# Fitting a helical minibinder to a PilZ domain-containing protein

A surface that mixes oily and charged side chains poses a chemical problem: a binder must shield the oily ones from water without leaving the charges stranded. The target here, a PilZ domain-containing protein from Aneurinibacillus, presented such a surface, largely on loops.

Target sequence: MRHLNRRKEERQVFEIPLCSELTISSINKQSVSSGRVEICIKDVSIHGLRSISSLRFPVSENLLLKFQTRIMDNLITLSGKIVWRNSSPLKPSTYEYGVQLLHDEFTRSLFTKLYNDMGVWLKKMPFIPGCRFCNTESCSLYPIHKQKPQ

Starting 84-residue binder: MEEIIERAKAFFARRGAPEKILEAFAEVLAMSSEAFLDHLKMVRLNVLKTKAKTEEEREELRREFKEFIEEVTAELEEEERRRQ

Predicted starting complex, target first:
Amino acid sequence: MRHLNRRKEERQVFEIPLCSELTISSINKQSVSSGRVEICIKDVSIHGLRSISSLRFPVSENLLLKFQTRIMDNLITLSGKIVWRNSSPLKPSTYEYGVQLLHDEFTRSLFTKLYNDMGVWLKKMPFIPGCRFCNTESCSLYPIHKQKPQ
Amino acid sequence: MEEIIERAKAFFARRGAPEKILEAFAEVLAMSSEAFLDHLKMVRLNVLKTKAKTEEEREELRREFKEFIEEVTAELEEEERRRQ
Repeated sequence: MRHLNRRKEERQVFEIPLCSELTISSINKQSVSSGRVEICIKDVSIHGLRSISSLRFPVSENLLLKFQTRIMDNLITLSGKIVWRNSSPLKPSTYEYGVQLLHDEFTRSLFTKLYNDMGVWLKKMPFIPGCRFCNTESCSLYPIHKQKPQ
Repeated sequence: MEEIIERAKAFFARRGAPEKILEAFAEVLAMSSEAFLDHLKMVRLNVLKTKAKTEEEREELRREFKEFIEEVTAELEEEERRRQ
């Protein structure tokens, strides 16, 4: 049972969320072409991520998403499925999503390296260089990014 | 490139940026000029959040950061042209 292990999968938590492009790659196992939207990534593990968006997605095994972002100057595309959704009590029409990542061999190898490197950087400073970050212009949904722009 | 790094370190150190952040400047510039410029912008946000106590201080820092980052951007663009 997924509830019996108190040792949670380790996560890299971002003080300033990462900005990612999101597309829907398939619905009901059929490839689709969707527009691109931007979402915030709040934290990651090897096998998952948490995101925040004003967009409402169903929790479904049949909805495959692709997240494209830059991590430490590497452009990476992560595929995943939404496994849970919570409404934010702080803002109406804001949702938090738990995403299970689905890696192919190349992506798993690359993301594992980036994940570990992110952990090293986060011990040194509160943000990771070479990443695309959410700011007030890109992410009005996250309170720490509502400071005046520079 | 070493001159740009040392100037950036001095500029941000005088304005209260933590030493650990400054120590990373060379490694970040080695990634790319774009990563370095983005990193300076993030360090700016960190300093504005943690070191500006008044709106007057914040506004002055914004002006100084804008000018400095624009200068570094121009220098990095010129350096890139020289290497091509």

The binder's helices 2 and 3 covered the target's W121, M125, F127, P129 and F133, with salt bridges to its R70 and E15. All structures and binding outcomes were computed, and none was measured. Each mutant was compared with the parent, the best design so far, and its replacements were kept only if it did better. Because replacements came in pairs, their individual effects could only be inferred.

## 1. A24N+H39L

The binder's A24, in helix 2, rested on the target's W121, while H39, in helix 3, lay against the target's M125, F127 and P129. The predicted verdict on A24N+H39L was improved binding, and this mutant became the parent.

N24 reached the target's M125 as well as W121, and L39 kept M125 and F127. Leucine may have suited this oily patch better than a polar histidine ring, though the longer reach of N24 could also have helped.

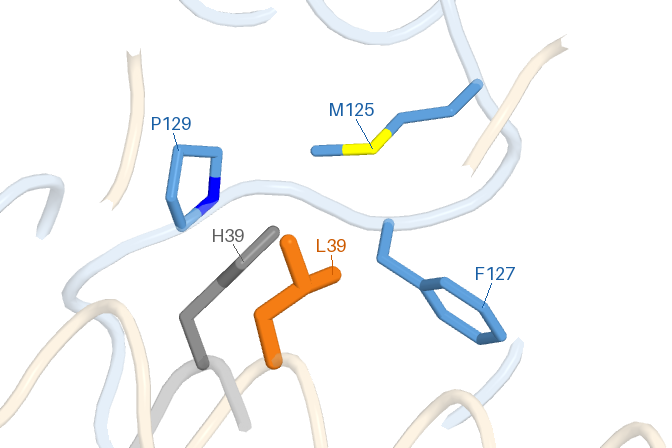
H39L beside the target's M125, F127 and P129, with the old side chain gray, the new one orange and target residues blue. Throughout, dashed lines are the polar contacts of just the one model drawn; the text follows the consensus of the predictions, so the two can differ.

## 2. E27G+R44G

The binder's E27, in helix 2, leaned on the target's W121 and formed a salt bridge with its K124. R44, in helix 3, had no lasting partner on the target. Per the model, E27G+R44G probably impaired recognition severely, so the parent stood.

The mutant could not be placed reliably. Glycine offers neither packing nor charge, and its flexibility may have loosened both helices.

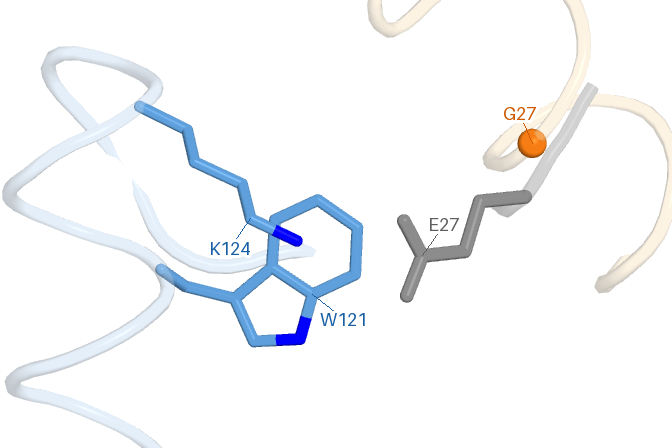
E27G with the target's W121 and K124.

## 3. E27Q+N46F

These replacements neutralized the binder's E27, partner of the target's W121 and K124, and enlarged N46, which touched the target's F127 from helix 3. For the E27Q+N46F mutant, the interface was predicted to bind worse, and the pair was dropped.

Q27 kept W121 but exchanged the salt bridge for a hydrogen bond, while F46 only grazed F127. Either the lost charge or a poorly seated ring could have been responsible.

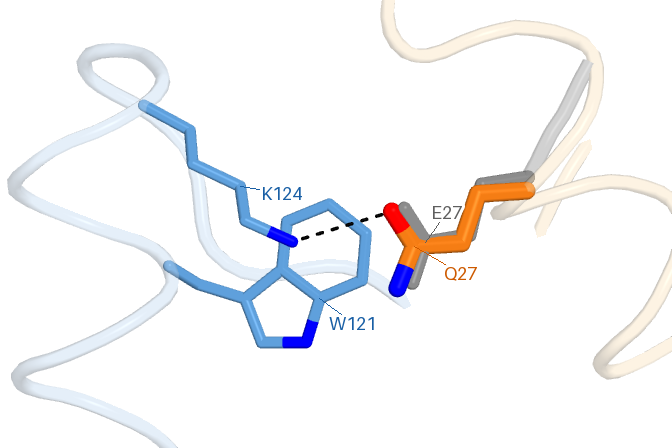
E27Q with the target's W121 and K124.

## 4. K20R+A35P

The binder's K20, in helix 2, lay along the target's K124 and hydrogen-bonded to the backbone of its K123. A35, in helix 3, brushed the target's D73, P129 and G130. The computed result for K20R+A35P was much weaker binding, leaving the parent in place.

No trustworthy complex emerged. Proline lacks a backbone NH and may have distorted helix 3, although the bulkier arginine could not be cleared of blame.

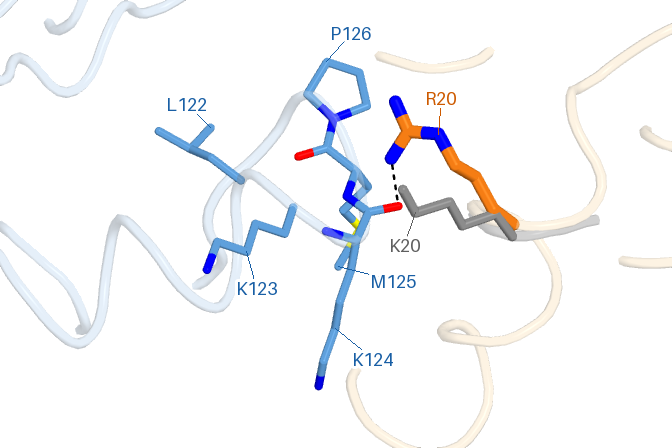
K20R with the target's L122, K123, K124, M125 and P126.

## 5. L39G+L45V

In the binder's helix 3, L39 covered the target's M125 and F127, and L45 skimmed its I16 and Y142. The predicted verdict on L39G+L45V was sharply reduced binding, and neither was kept.

The model found no convincing arrangement. Glycine removed a central oily side chain, and both new residues favor helices less than leucine does, so packing and fold may have suffered together.

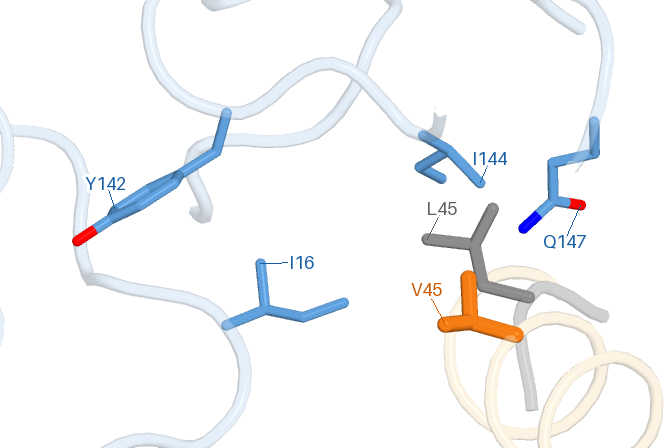
L45V with the target's I16, Y142, I144 and Q147.

## 6. K20Q+L45N

The binder's K20 had engaged the target's K123 and K124, while L45 had lightly met its I16 and Y142. Per the model, K20Q+L45N probably impaired recognition, so the parent remained.

Q20 hydrogen-bonded to the backbone of both target lysines, but N45 merely brushed the target's N135. Losing an oily side chain near I16 may have outweighed the added hydrogen bonding.

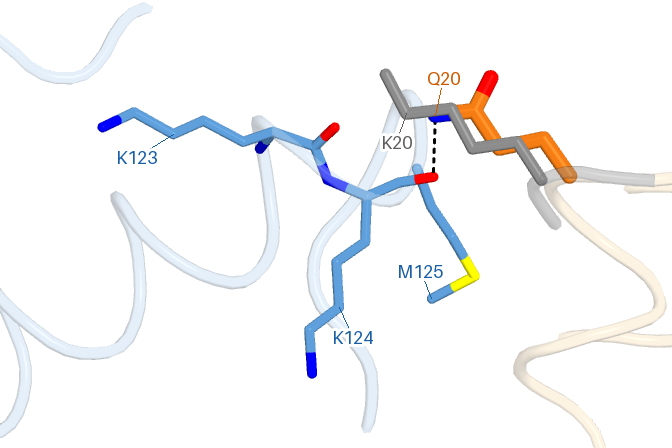
K20Q with the target's K123, K124 and M125.

## 7. E27P+E59L

The binder's E27 met the target's W121 and K124, whereas E59, in helix 4, had no regular contact. For the E27P+E59L mutant, the interface was expected to bind far worse, and it was discarded.

Its position on the target was unresolved. Proline removed the charge facing K124 and probably disrupted helix 2 as well.

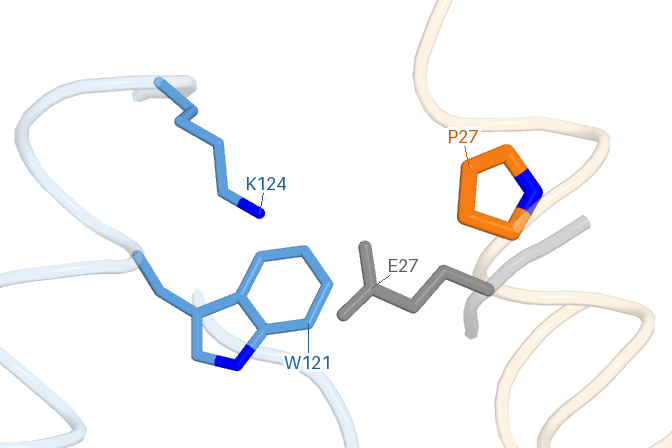
E27P with the target's W121 and K124.

## 8. V28W+K66N

The binder's V28, in helix 2, sat against the target's W121 and P129, while K66, in helix 4, made no persistent contact. Calculation gave weaker binding for V28W+K66N, so the parent was retained.

W28 spread across the target's M125, F127, I128 and P129, and N66 stayed unengaged. However, the binder's N24 lost W121, L39 lost M125, and D38 lost its salt bridge to the target's R70. The large ring apparently gained its contacts by displacing others.

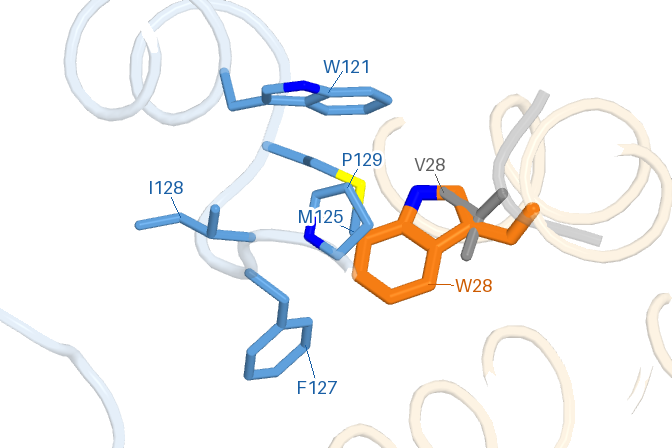
V28W with the target's W121, M125, F127, I128 and P129.

## 9. L45A+K66F

The binder's L45 lay at the fringe of the target's I16 and Y142, and K66 had no consistent partner. The modelled verdict on L45A+K66F was reduced binding, and both were set aside.

Neither new residue held on to the target. Even the leucine's light contact may have been useful, or an oily ring may have been unwelcome at position 66.

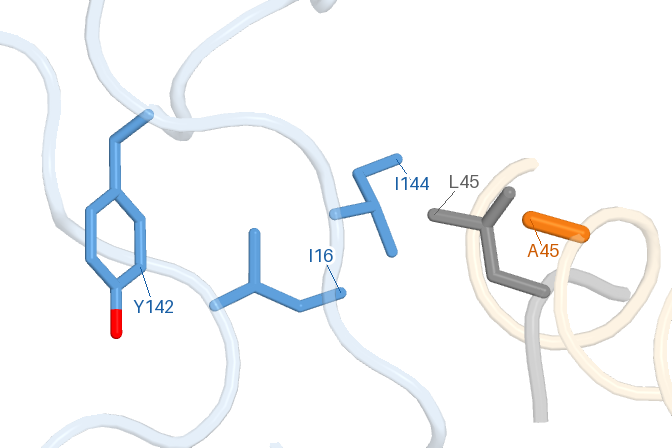
L45A with the target's I16, Y142 and I144.

## 10. E27K+M31H

In helix 2, the binder's E27 met the target's W121 and K124, and M31 nestled against its M72 and P129. Per the model, E27K+M31H probably damaged recognition badly, and the parent stayed.

No dependable binding geometry appeared. Lysine would have set a positive charge opposite K124, while histidine would have brought polarity to an oily contact.

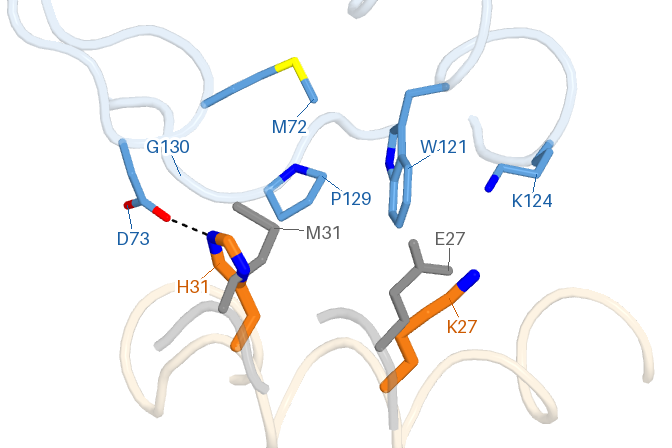
M31H and E27K with the target's M72, D73, W121, K124, P129 and G130.

## 11. V47L+E75L

Neither the binder's V47, in helix 3, nor E75, in helix 4, consistently touched the target. For the V47L+E75L mutant, the interface was predicted to bind better, making it the new parent.

Neither leucine engaged the target. The binder's M42 gained the target's I16 and I21 lost the target's M125, but that gain had also appeared in poorer mutants. The contacts did not explain the result; leucine, which favors helices, may have steadied the binder's own fold.

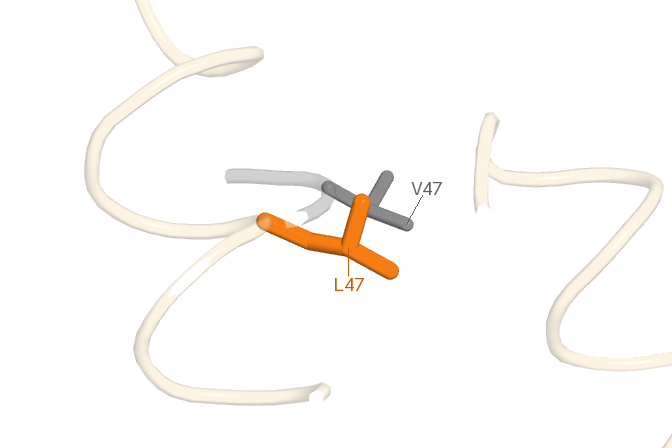
V47L, with no target residue near enough to be drawn.

## 12. A26G+N46Y

The binder's A26, in helix 2, had no settled contact, and N46 touched the target's F127. The computed outcome for A26G+N46Y was tighter binding, and both replacements passed into the parent.

G26 remained unengaged, while Y46 spanned the target's F127 and E15. The binder's L45 gained the target's F133 and N135, and K49 formed a salt bridge with E15, although S32 lost its hydrogen bond to the target's D73. Tyrosine's ring and hydroxyl plausibly suited this oily-to-polar boundary. Phenylalanine had only grazed F127, but in a different parent and alongside E27Q.

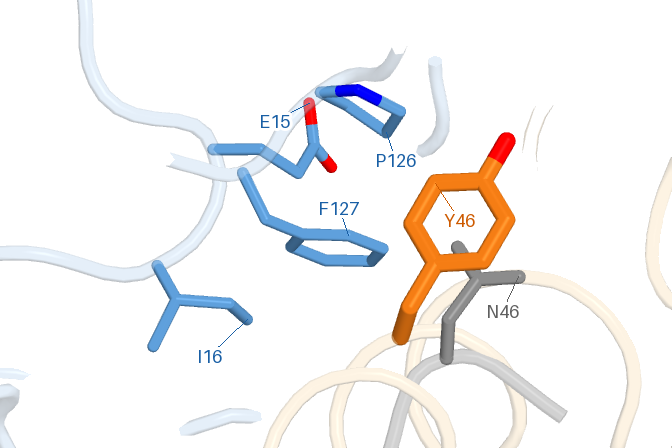
N46Y with the target's E15, I16, P126 and F127.

## 13. L45W+R62K

The binder's L45 now fitted against the target's I16, F133 and N135, and R62, in helix 4, formed a salt bridge with its E137. The predicted verdict on L45W+R62K was greatly reduced binding, so the parent held.

W45 touched E15 and I16 but left F133 and N135, and the binder's D38 also lost F133. K62 made no lasting bridge despite its charge. Tryptophan may have been too bulky, and lysine may have lacked arginine's reach.

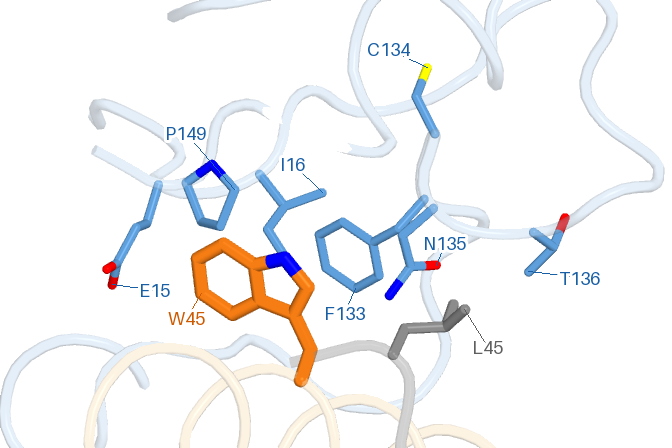
L45W with the target's E15, I16, F133, C134, N135, T136 and P149.

## 14. L39A+R62N

The binder's L39 covered the target's M125 and F127, and R62 paired with its E137. Per the model, L39A+R62N probably weakened recognition, and it was not adopted.

A39 kept only F127, N62 lost the bridge, and the binder shifted. Its M31 and S32 gained contacts around the target's D73, while I21 left F127 and both D38 and L45 left F133. Shortening these two anchors may have let the binder slide.

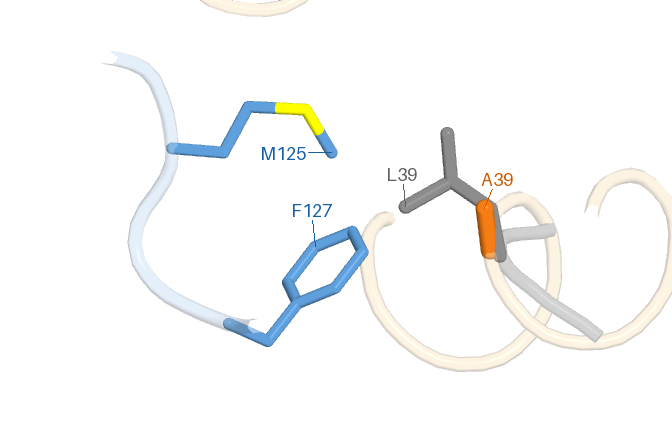
L39A with the target's M125 and F127.

## 15. V43M+L45V

In helix 3, the binder's V43 touched the target's F127, and L45 met its I16, F133 and N135. For the V43M+L45V mutant, the interface was computed to bind much worse, leaving the parent unchanged.

M43 retained F127, but V45 traded its former partners for the target's I144. The binder's K20, I21 and D38 also lost packing against the target's K124, F127 and F133, respectively. Valine was perhaps too short, or methionine may have crowded F127.

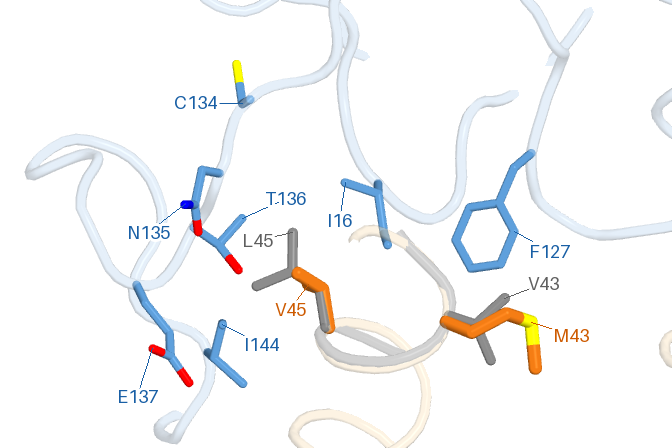
L45V and V43M with the target's I16, F127, C134, N135, T136, E137 and I144.

## 16. M42R+R62E

The binder's M42, in helix 3, lay against the target's F127 and F133, while R62 bridged to its E137. Calculation gave far weaker binding for M42R+R62E, and the pair was rejected.

R42 still touched both rings, but probably at the cost of bringing a charge into oily surroundings. E62 lost E137, which it would tend to repel, and the binder's K49 lost its bridge to the target's E15.

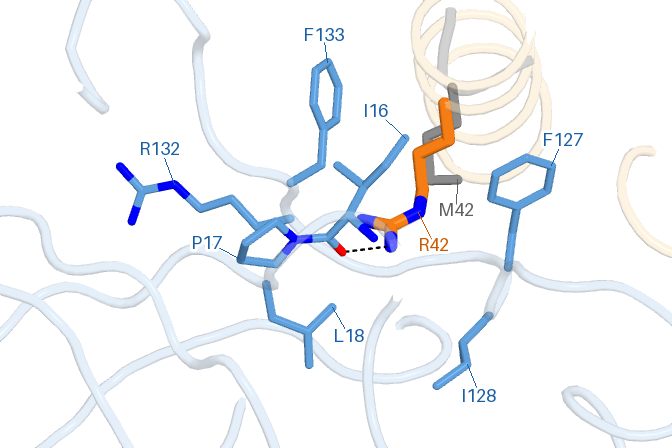
M42R with the target's I16, P17, L18, F127, I128, R132 and F133.

## 17. L39Y+L45W

The binder's L39 met the target's M125 and F127, and L45 met its I16, F133 and N135. The predicted verdict on L39Y+L45W was markedly reduced binding, so the parent was kept.

Y39 exchanged M125 for P129, and W45 retained only I16. The binder's E27 lost its bridge to the target's K124, V28 lost W121, and D38 lost F133. The larger rings probably pushed neighboring contacts apart.

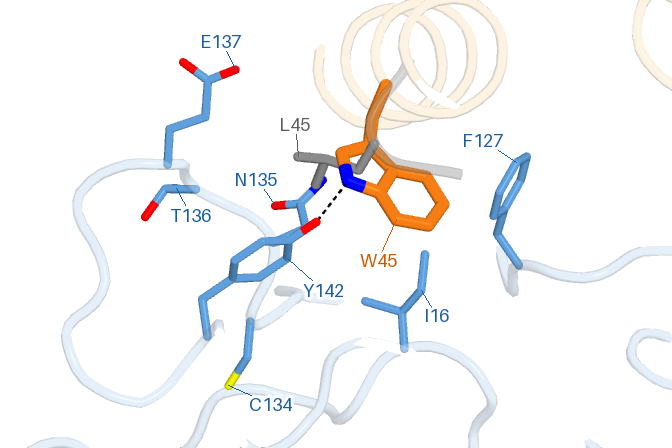
L45W with the target's I16, F127, C134, N135, T136, E137 and Y142.

## What the predictions favor

The best design was mutant 12, carrying A24N+A26G+H39L+N46Y+V47L+E75L. Its interface was modelled with confidence, and it was predicted to bind far better than the starting design.

Final sequence: MEEIIERAKAFFARRGAPEKILENFGEVLAMSSEAFLDLLKMVRLYLLKTKAKTEEEREELRREFKEFIEEVTALLEEEERRRQ

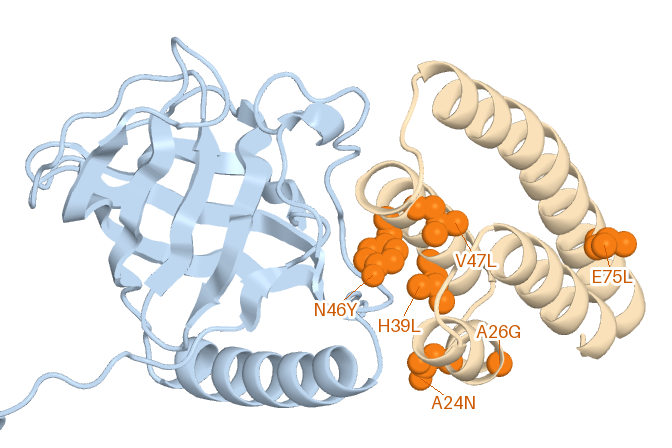
The final complex, with the target pale blue, the binder pale orange and side chains that differ from the start shown as orange spheres.

The predictions favor medium-sized oily side chains at the center. The binder's I21, L39, M42 and V43 surrounded the target's F127, while V28 and M31 covered its W121 and P129. The binder's L45 met the target's I16, F133 and N135, and every mutant that replaced it fared worse.

At the rim, they favor matched charges: the binder's E27, D38, K49 and R62 opposite the target's K124, R70, E15 and E137, respectively. The binder's K20 and N24 supplied hydrogen bonds to the target's backbone, and Y46 joined the oily center to the polar edge. The leucines at binder positions 47 and 75 probably helped indirectly.

Although no replacement was tested alone, the predictions argue against large rings at binder positions 28, 39 and 45, shorter side chains at 39 and 45, a charge at 42, and giving up E27 or R62. They also disfavor proline in the contacting helices and glycine in place of a contacting side chain.